# Mutating an antibody Fv against a helix-turn-helix protein

A lone histidine sits in a loop between helices of the target, a DNA-binding helix-turn-helix protein from Mitsuokella. Together with an arginine and a lysine on the preceding helix, it marks the site addressed by our antibody Fv. All structures and outcomes here are computed, so every verdict on binding is a prediction, not a measurement.

Target sequence: MSVILEQLIQRRKELHISQKEVARRMKTGQTTIARIETGARSPKLETVERFAQALGCDIVLKRND

Starting design: VH: EVQLVESGGGLVQPGGSLRLSCAASGFTISSYGIHWVRQAPGKGLEWVAAIIPSVDTTYYADSVKGRFTISADTSKNTAYLQMNSLRAEDTAVYYCSRSDKHFILDVWGQGTLVTVSS VL: DIQMTQSPSSLSASVGDRVTITCRASQDIRKDVAWYQQKPGKAPKLLIYSASTLESGVPSRFSGSRSGTDFTLTISSLQPEDFATYYCQQENDFPFTFGQGTKVEIK

Here is the predicted structure of the unmutated complex.
Amino acid sequence: MSVILEQLIQRRKELHISQKEVARRMKTGQTTIARIETGARSPKLETVERFAQALGCDIVLKRND
Amino acid sequence: EVQLVESGGGLVQPGGSLRLSCAASGFTISSYGIHWVRQAPGKGLEWVAAIIPSVDTTYYADSVKGRFTISADTSKNTAYLQMNSLRAEDTAVYYCSRSDKHFILDVWGQGTLVTVSS
Amino acid sequence: DIQMTQSPSSLSASVGDRVTITCRASQDIRKDVAWYQQKPGKAPKLLIYSASTLESGVPSRFSGSRSGTDFTLTISSLQPEDFATYYCQQENDFPFTFGQGTKVEIK
């Protein structure tokens, strides 16, 4: 499980948003979200970005310095 | 001190209505999820409903959808459970609880008894 | 919805015994399980969350573990104050669901 996915799961829970509601915002199925969260489905980067946007977040690069 | 205090329980006939209150102190309900969890006499815990006041989002167990409404008044730091079309199987102690960012129910009230009986 | 199947429904044990209670989730829920203790006439009290993280103030004789969709609460040396009913709860997604409970009785 990538660090970004762990952060998205934690953010969903902090916001108290159901997997169904995330799926609705992403225009996908709840089962898709559940499988992404468990690691049964490896998402494309675009999907990870849409997950973040559904939670009011952006994914950005941070320089190592 | 962080507390939740339920009130409004009592005896009601089938088909009747009752409104429960959950008054919070020591924290602001707008920063948490507020839940109702019930326990029928001699039975286990059953989650009933939740409200997230900051975004006015609600969730319900299938057993109560269409009959119960959870709401919050952040100015009074209080959540409510409006229970309509009550049935005998709704008889239970109703606990109010809060959830933090981990979806855990870390603070519970003492419970209020609702009895639905002819 | 995620069902939590808890076992046993009851058990009797002596002070000092090691007690083990299990819950099985109907699907993969990651480590998203909390355990609660409820004494007669009282509200439940949170013991463990995220499968194995001990809540502040809970005695270290309580521990939790996970194997796939199977979750275990262990009391390493049962004390007189531990007679109670214990519940697991999935903390993965709404609607929240509980196991049916395990009553622990002290001999």

Numbering runs sequentially along each chain. Antibody residues carry the label VH or VL, and the rest belong to the target.

At the start, VH Ile52, Tyr59, Ser99, Asp100 and Phe103 gather around target His16, along with VL Phe94. Salt bridges join VL Asp93 to Arg12, VL Asp32 and VL Glu91 to Lys13, and VL Arg30 to Glu6. Each variant is built on, and compared with, the best design so far, called the template.

## 1. VL aspartate 93 to glutamate

This mutation leaves the predicted hold on the target far looser. VL Asp93 forms a salt bridge with Arg12, rests against Ser18 and Gln19, and hydrogen-bonds to the Gln19 backbone. Glutamate yields no reliable pose, so its contacts are unknown. Since the charge is unchanged, the extra methylene probably spoils a close fit.

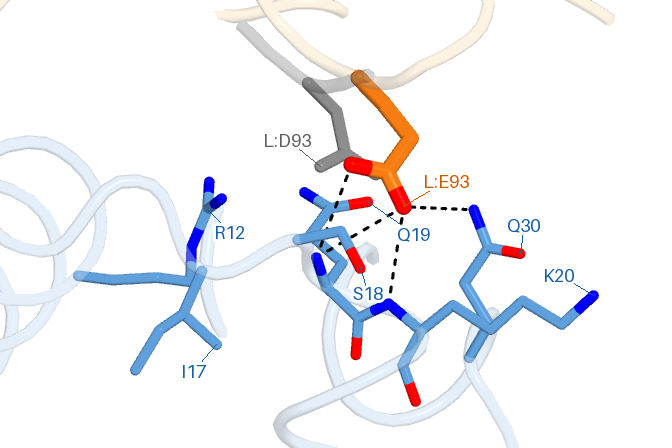
VL aspartate 93 (gray) to glutamate (orange), with target residues including Arg12, Ser18 and Gln19 in blue. These views use one predicted model apiece and draw its polar contacts as dashes; the text counts only contacts that most of the models share.

## 2. VH valine 55 to isoleucine

Predicted binding rises. VH Val55 has no lasting contact with the target, whereas isoleucine just reaches Leu15, His16 and Ile17. One more carbon may help cover the edge of the histidine loop. This variant becomes the template.

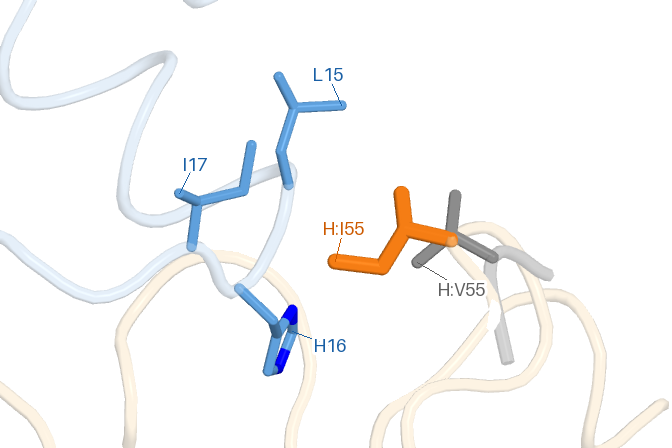
VH valine 55 to isoleucine, beside target Leu15, His16 and Ile17.

## 3. VL aspartate 28 to tyrosine

With tyrosine, the modelled complex seems more tightly bound. Both residues lie against Thr38, but the ring plausibly offers a broader, uncharged surface. Elsewhere, VH Ser99 settles against His16 and VL Asp32 against Lys13, while VH Lys101 loosens from Gln10 and Glu14, and VL Arg30 from Thr38. The mutation is carried forward.

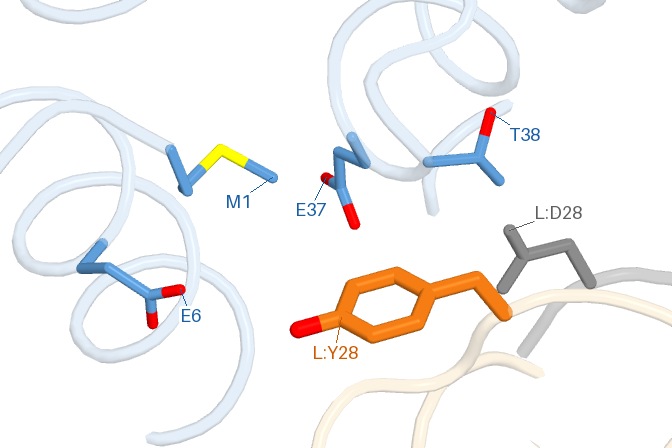
VL aspartate 28 to tyrosine, near target Met1, Glu6, Glu37 and Thr38.

## 4. VH serine 99 to alanine

Alanine leaves the computed grip looser than the template's. VH Ser99 both touches His16 and hydrogen-bonds to it, while alanine only grazes it. VL Phe94 also loses its His16 contact, although VL Glu91 regains a salt bridge to Lys13. The missing hydroxyl is the likely cost, and serine stays.

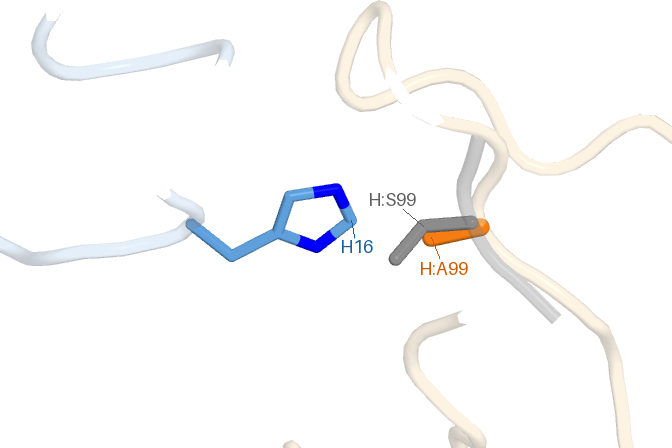
VH serine 99 to alanine, beside target His16.

## 5. VH serine 99 to leucine and VH lysine 101 to arginine

Given this pair, expected binding drops sharply. VH Leu99 touches His16 without serine's hydrogen bond, and VL Phe94 again slips off the histidine. VH Arg101, like the lysine, only skims the target. The lost bond echoes the alanine variant, though the two mutations' effects cannot be separated. Neither is kept.

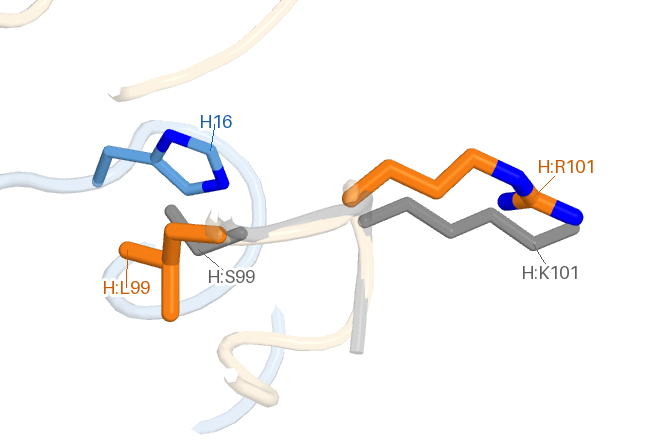
VH serine 99 to leucine and VH lysine 101 to arginine, with target His16.

## 6. VL tyrosine 28 to histidine and VL arginine 30 to asparagine

The predicted complex seems much more loosely bound. VL His28 still meets Thr38. VL Arg30 pairs with Glu6, lies along Ile9 and hydrogen-bonds to Gln10, and asparagine trades all this for a bond to the Glu37 backbone. VH Lys101 recovers its earlier contacts, but some packing on His16 and Lys13 goes. Losing arginine's reach and charge may matter, although either mutation could contribute. The template stands.

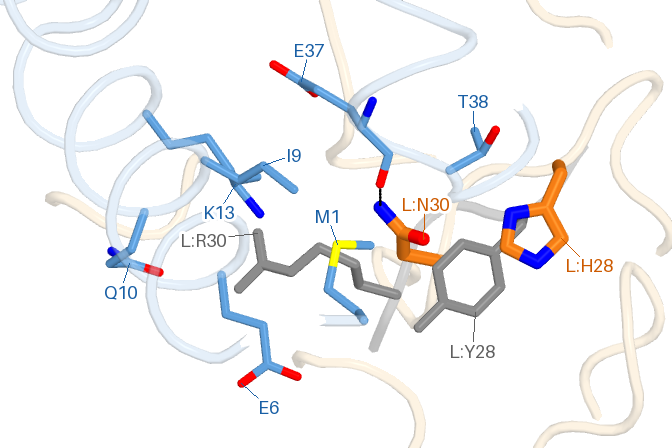
VL tyrosine 28 to histidine and VL arginine 30 to asparagine, near target Glu6, Ile9, Gln10, Glu37 and Thr38.

## 7. VL glutamate 91 to lysine

Lysine makes the modelled hold far weaker. In the template, VL Glu91 hydrogen-bonds to Lys13 through its backbone, while the variant cannot be placed with confidence. Lysine has the same backbone, so the likelier trouble is a positive charge brought near Lys13. Glutamate is retained.

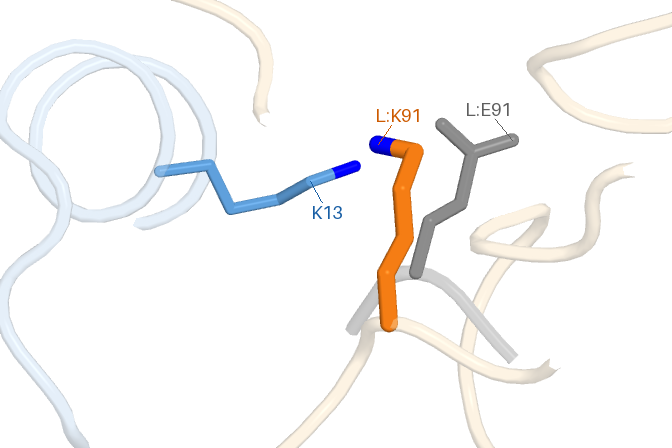
VL glutamate 91 to lysine, laid onto the earlier design's pose beside target Lys13.

## 8. VH serine 99 to glycine

Computed binding falls steeply, and no dependable pose emerges. Glycine removes the side chain that touches and bonds to His16, and it may also make CDR-H3 more flexible. That would fit a larger penalty than alanine's. The template keeps serine.

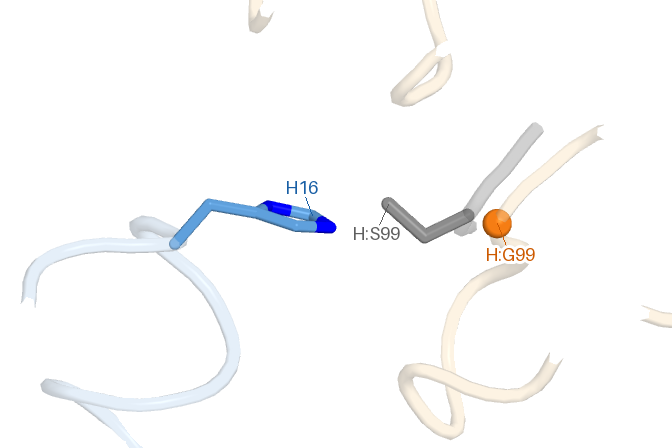
VH serine 99 to glycine, next to target His16.

## 9. VH tyrosine 59 to arginine

With arginine, the complex is predicted to be far less tightly bound. VH Tyr59 hydrogen-bonds to the backbone of His16 and Ser18 and leans on Ser18. Arginine bonds to the backbone of Leu15 and His16 and leans on His16, and the pose shifts. New contacts appear elsewhere, but VH Ser99 and VH Asp100 lose hydrogen bonds to His16. Tyrosine, which stays, appears to keep the loop aligned with these partners.

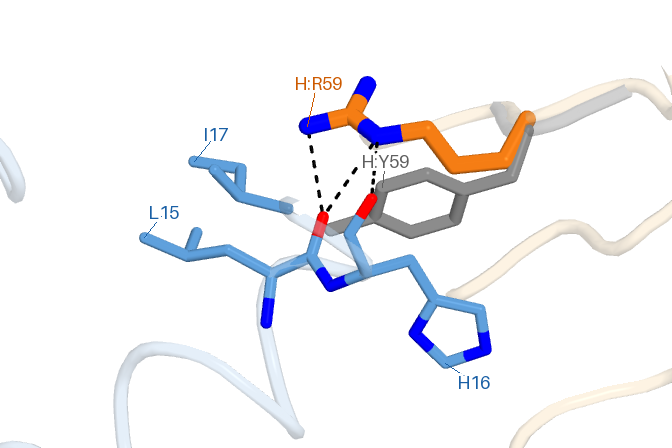
VH tyrosine 59 to arginine near target Leu15, His16 and Ile17, with the old binder laid onto the new pose.

## 10. VH aspartate 100 to methionine and VL tyrosine 28 to methionine

Together these leave the expected hold much looser. The backbone hydrogen bond from VH Asp100 to His16 disappears, and VH Met100 merely brushes Lys13, Glu14 and His16. VL Met28 scarcely reaches Thr38, where tyrosine sits snugly. Both sites lose contact, so neither takes the blame alone, and the pair is dropped.

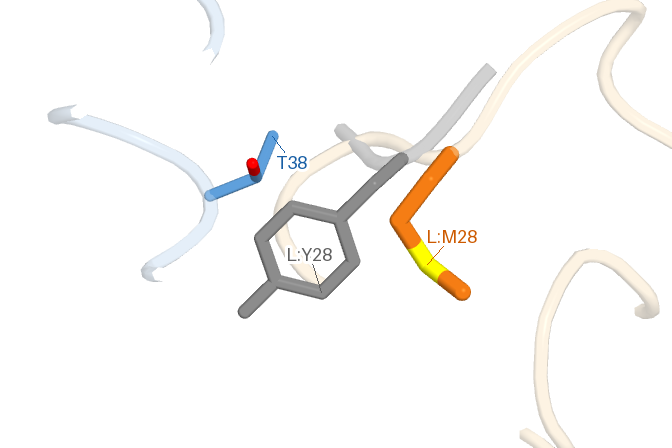
VL tyrosine 28 to methionine beside target Thr38, with the old binder laid onto the new pose.

## 11. VL arginine 30 to tyrosine

Modelled binding drops a long way. Tyrosine touches Glu6 and hydrogen-bonds to it, but gives up the salt bridge and the contacts with Ile9 and Gln10. VL Tyr28 gains contact with Met1. A neutral hydrogen bond seems a poor substitute for what arginine supplies, and the template is unchanged.

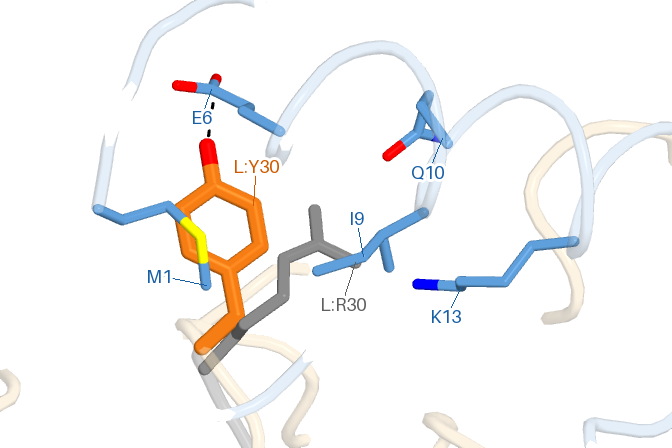
VL arginine 30 to tyrosine, among target Met1, Glu6, Ile9, Gln10 and Lys13.

## 12. VL arginine 30 to leucine

With leucine, the computed complex seems far more loosely bound. Contact with Ile9 survives, but the polar links to Glu6 and Gln10 do not. Those links apparently outweigh any repulsion between arginine and nearby Lys13, so arginine remains.

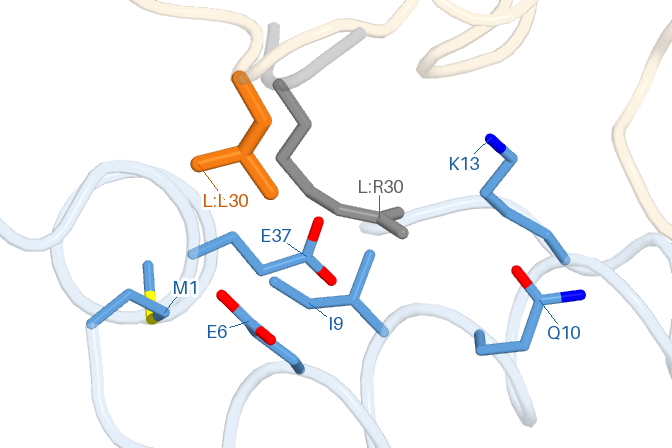
VL arginine 30 to leucine, near target Glu6, Ile9, Gln10 and Lys13.

## 13. VL aspartate 32 to serine

This mutation greatly loosens the predicted grip. VL Asp32 presses against Lys13 and forms a salt bridge with it, whereas serine offers only a hydrogen bond. VL Glu91 picks up a salt bridge to Lys13 and VH Lys101 a backbone bond to Gln10, without making up the loss. Lys13 seems to prefer an acid at this particular position, and aspartate is kept.

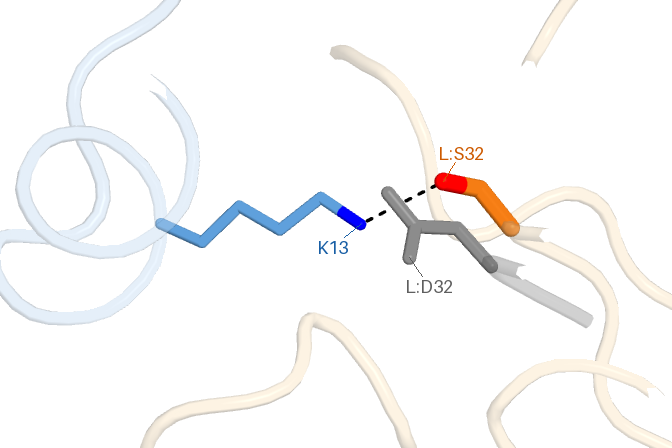
VL aspartate 32 to serine, beside target Lys13.

## 14. VH aspartate 100 to glutamate and VL aspartate 32 to arginine

Given both mutations, predicted binding plunges, and there is no trustworthy pose. In the template, VH Asp100 bonds to His16 through its backbone and VL Asp32 pairs with Lys13. An arginine facing that lysine would probably be repelled, though the longer VH side chain may also contribute. Both are discarded.

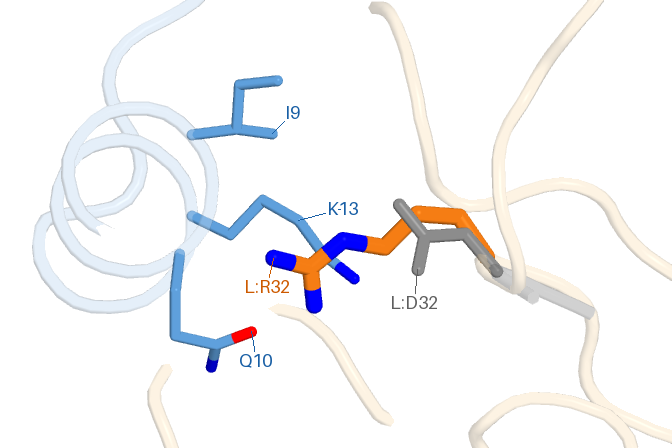
VL aspartate 32 to arginine, laid onto the earlier design's pose near target Ile9, Gln10 and Lys13.

## 15. VH isoleucine 52 to valine and VL asparagine 92 to histidine

With this pair, the modelled complex seems more tightly bound. VH Val52 rests on His16 as isoleucine does. VL His92 keeps the hydrogen bond from its backbone to Arg12 and adds a bond to Glu37. That addition is a plausible source of the gain, but neither mutation is tested alone. Both enter the template.

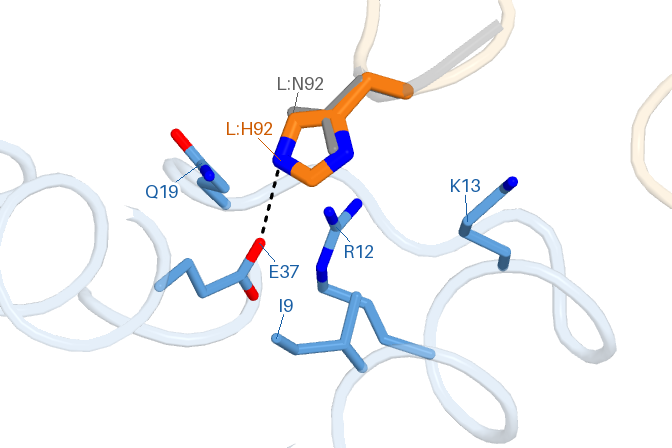
VL asparagine 92 to histidine, among target Ile9, Arg12, Lys13, Gln19 and Glu37.

## The final design and what the target wants

The best design carries VH valine 55 to isoleucine, VL aspartate 28 to tyrosine, VH isoleucine 52 to valine and VL asparagine 92 to histidine. It is predicted to bind far better than the starting Fv, with a confidently modelled interface.

Final design: VH: EVQLVESGGGLVQPGGSLRLSCAASGFTISSYGIHWVRQAPGKGLEWVAAIVPSIDTTYYADSVKGRFTISADTSKNTAYLQMNSLRAEDTAVYYCSRSDKHFILDVWGQGTLVTVSS VL: DIQMTQSPSSLSASVGDRVTITCRASQYIRKDVAWYQQKPGKAPKLLIYSASTLESGVPSRFSGSRSGTDFTLTISSLQPEDFATYYCQQEHDFPFTFGQGTKVEIK

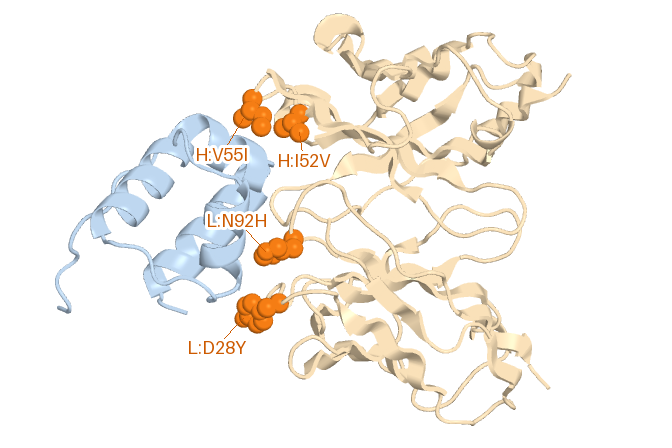
The whole final complex, with the target pale blue, the binder pale orange and side chains that differ from the start as orange spheres.

Around His16, the predictions favor a small hydroxyl side chain at VH 99 and a tyrosine at VH 59 that bonds to the loop's backbone. Hydrophobic packing from VH 52, VH Phe103 and VL Phe94 completes the enclosure.

Along the preceding helix, they favor opposite charges of suitable length: aspartate at VL 93 for Arg12, aspartate at VL 32 for Lys13, and arginine at VL 30 for Glu6.

At the rim, they favor somewhat larger side chains: isoleucine at VH 55 against Ile17 and tyrosine at VL 28 against Thr38. Histidine at VL 92, reaching Glu37, is supported only in combination with valine at VH 52.

The predictions argue against placing positive charge near Lys13 at VL 91 and probably VL 32, lengthening the acid at VL 93, trading salt bridges for neutral contacts, or giving up hydrogen bonds to His16.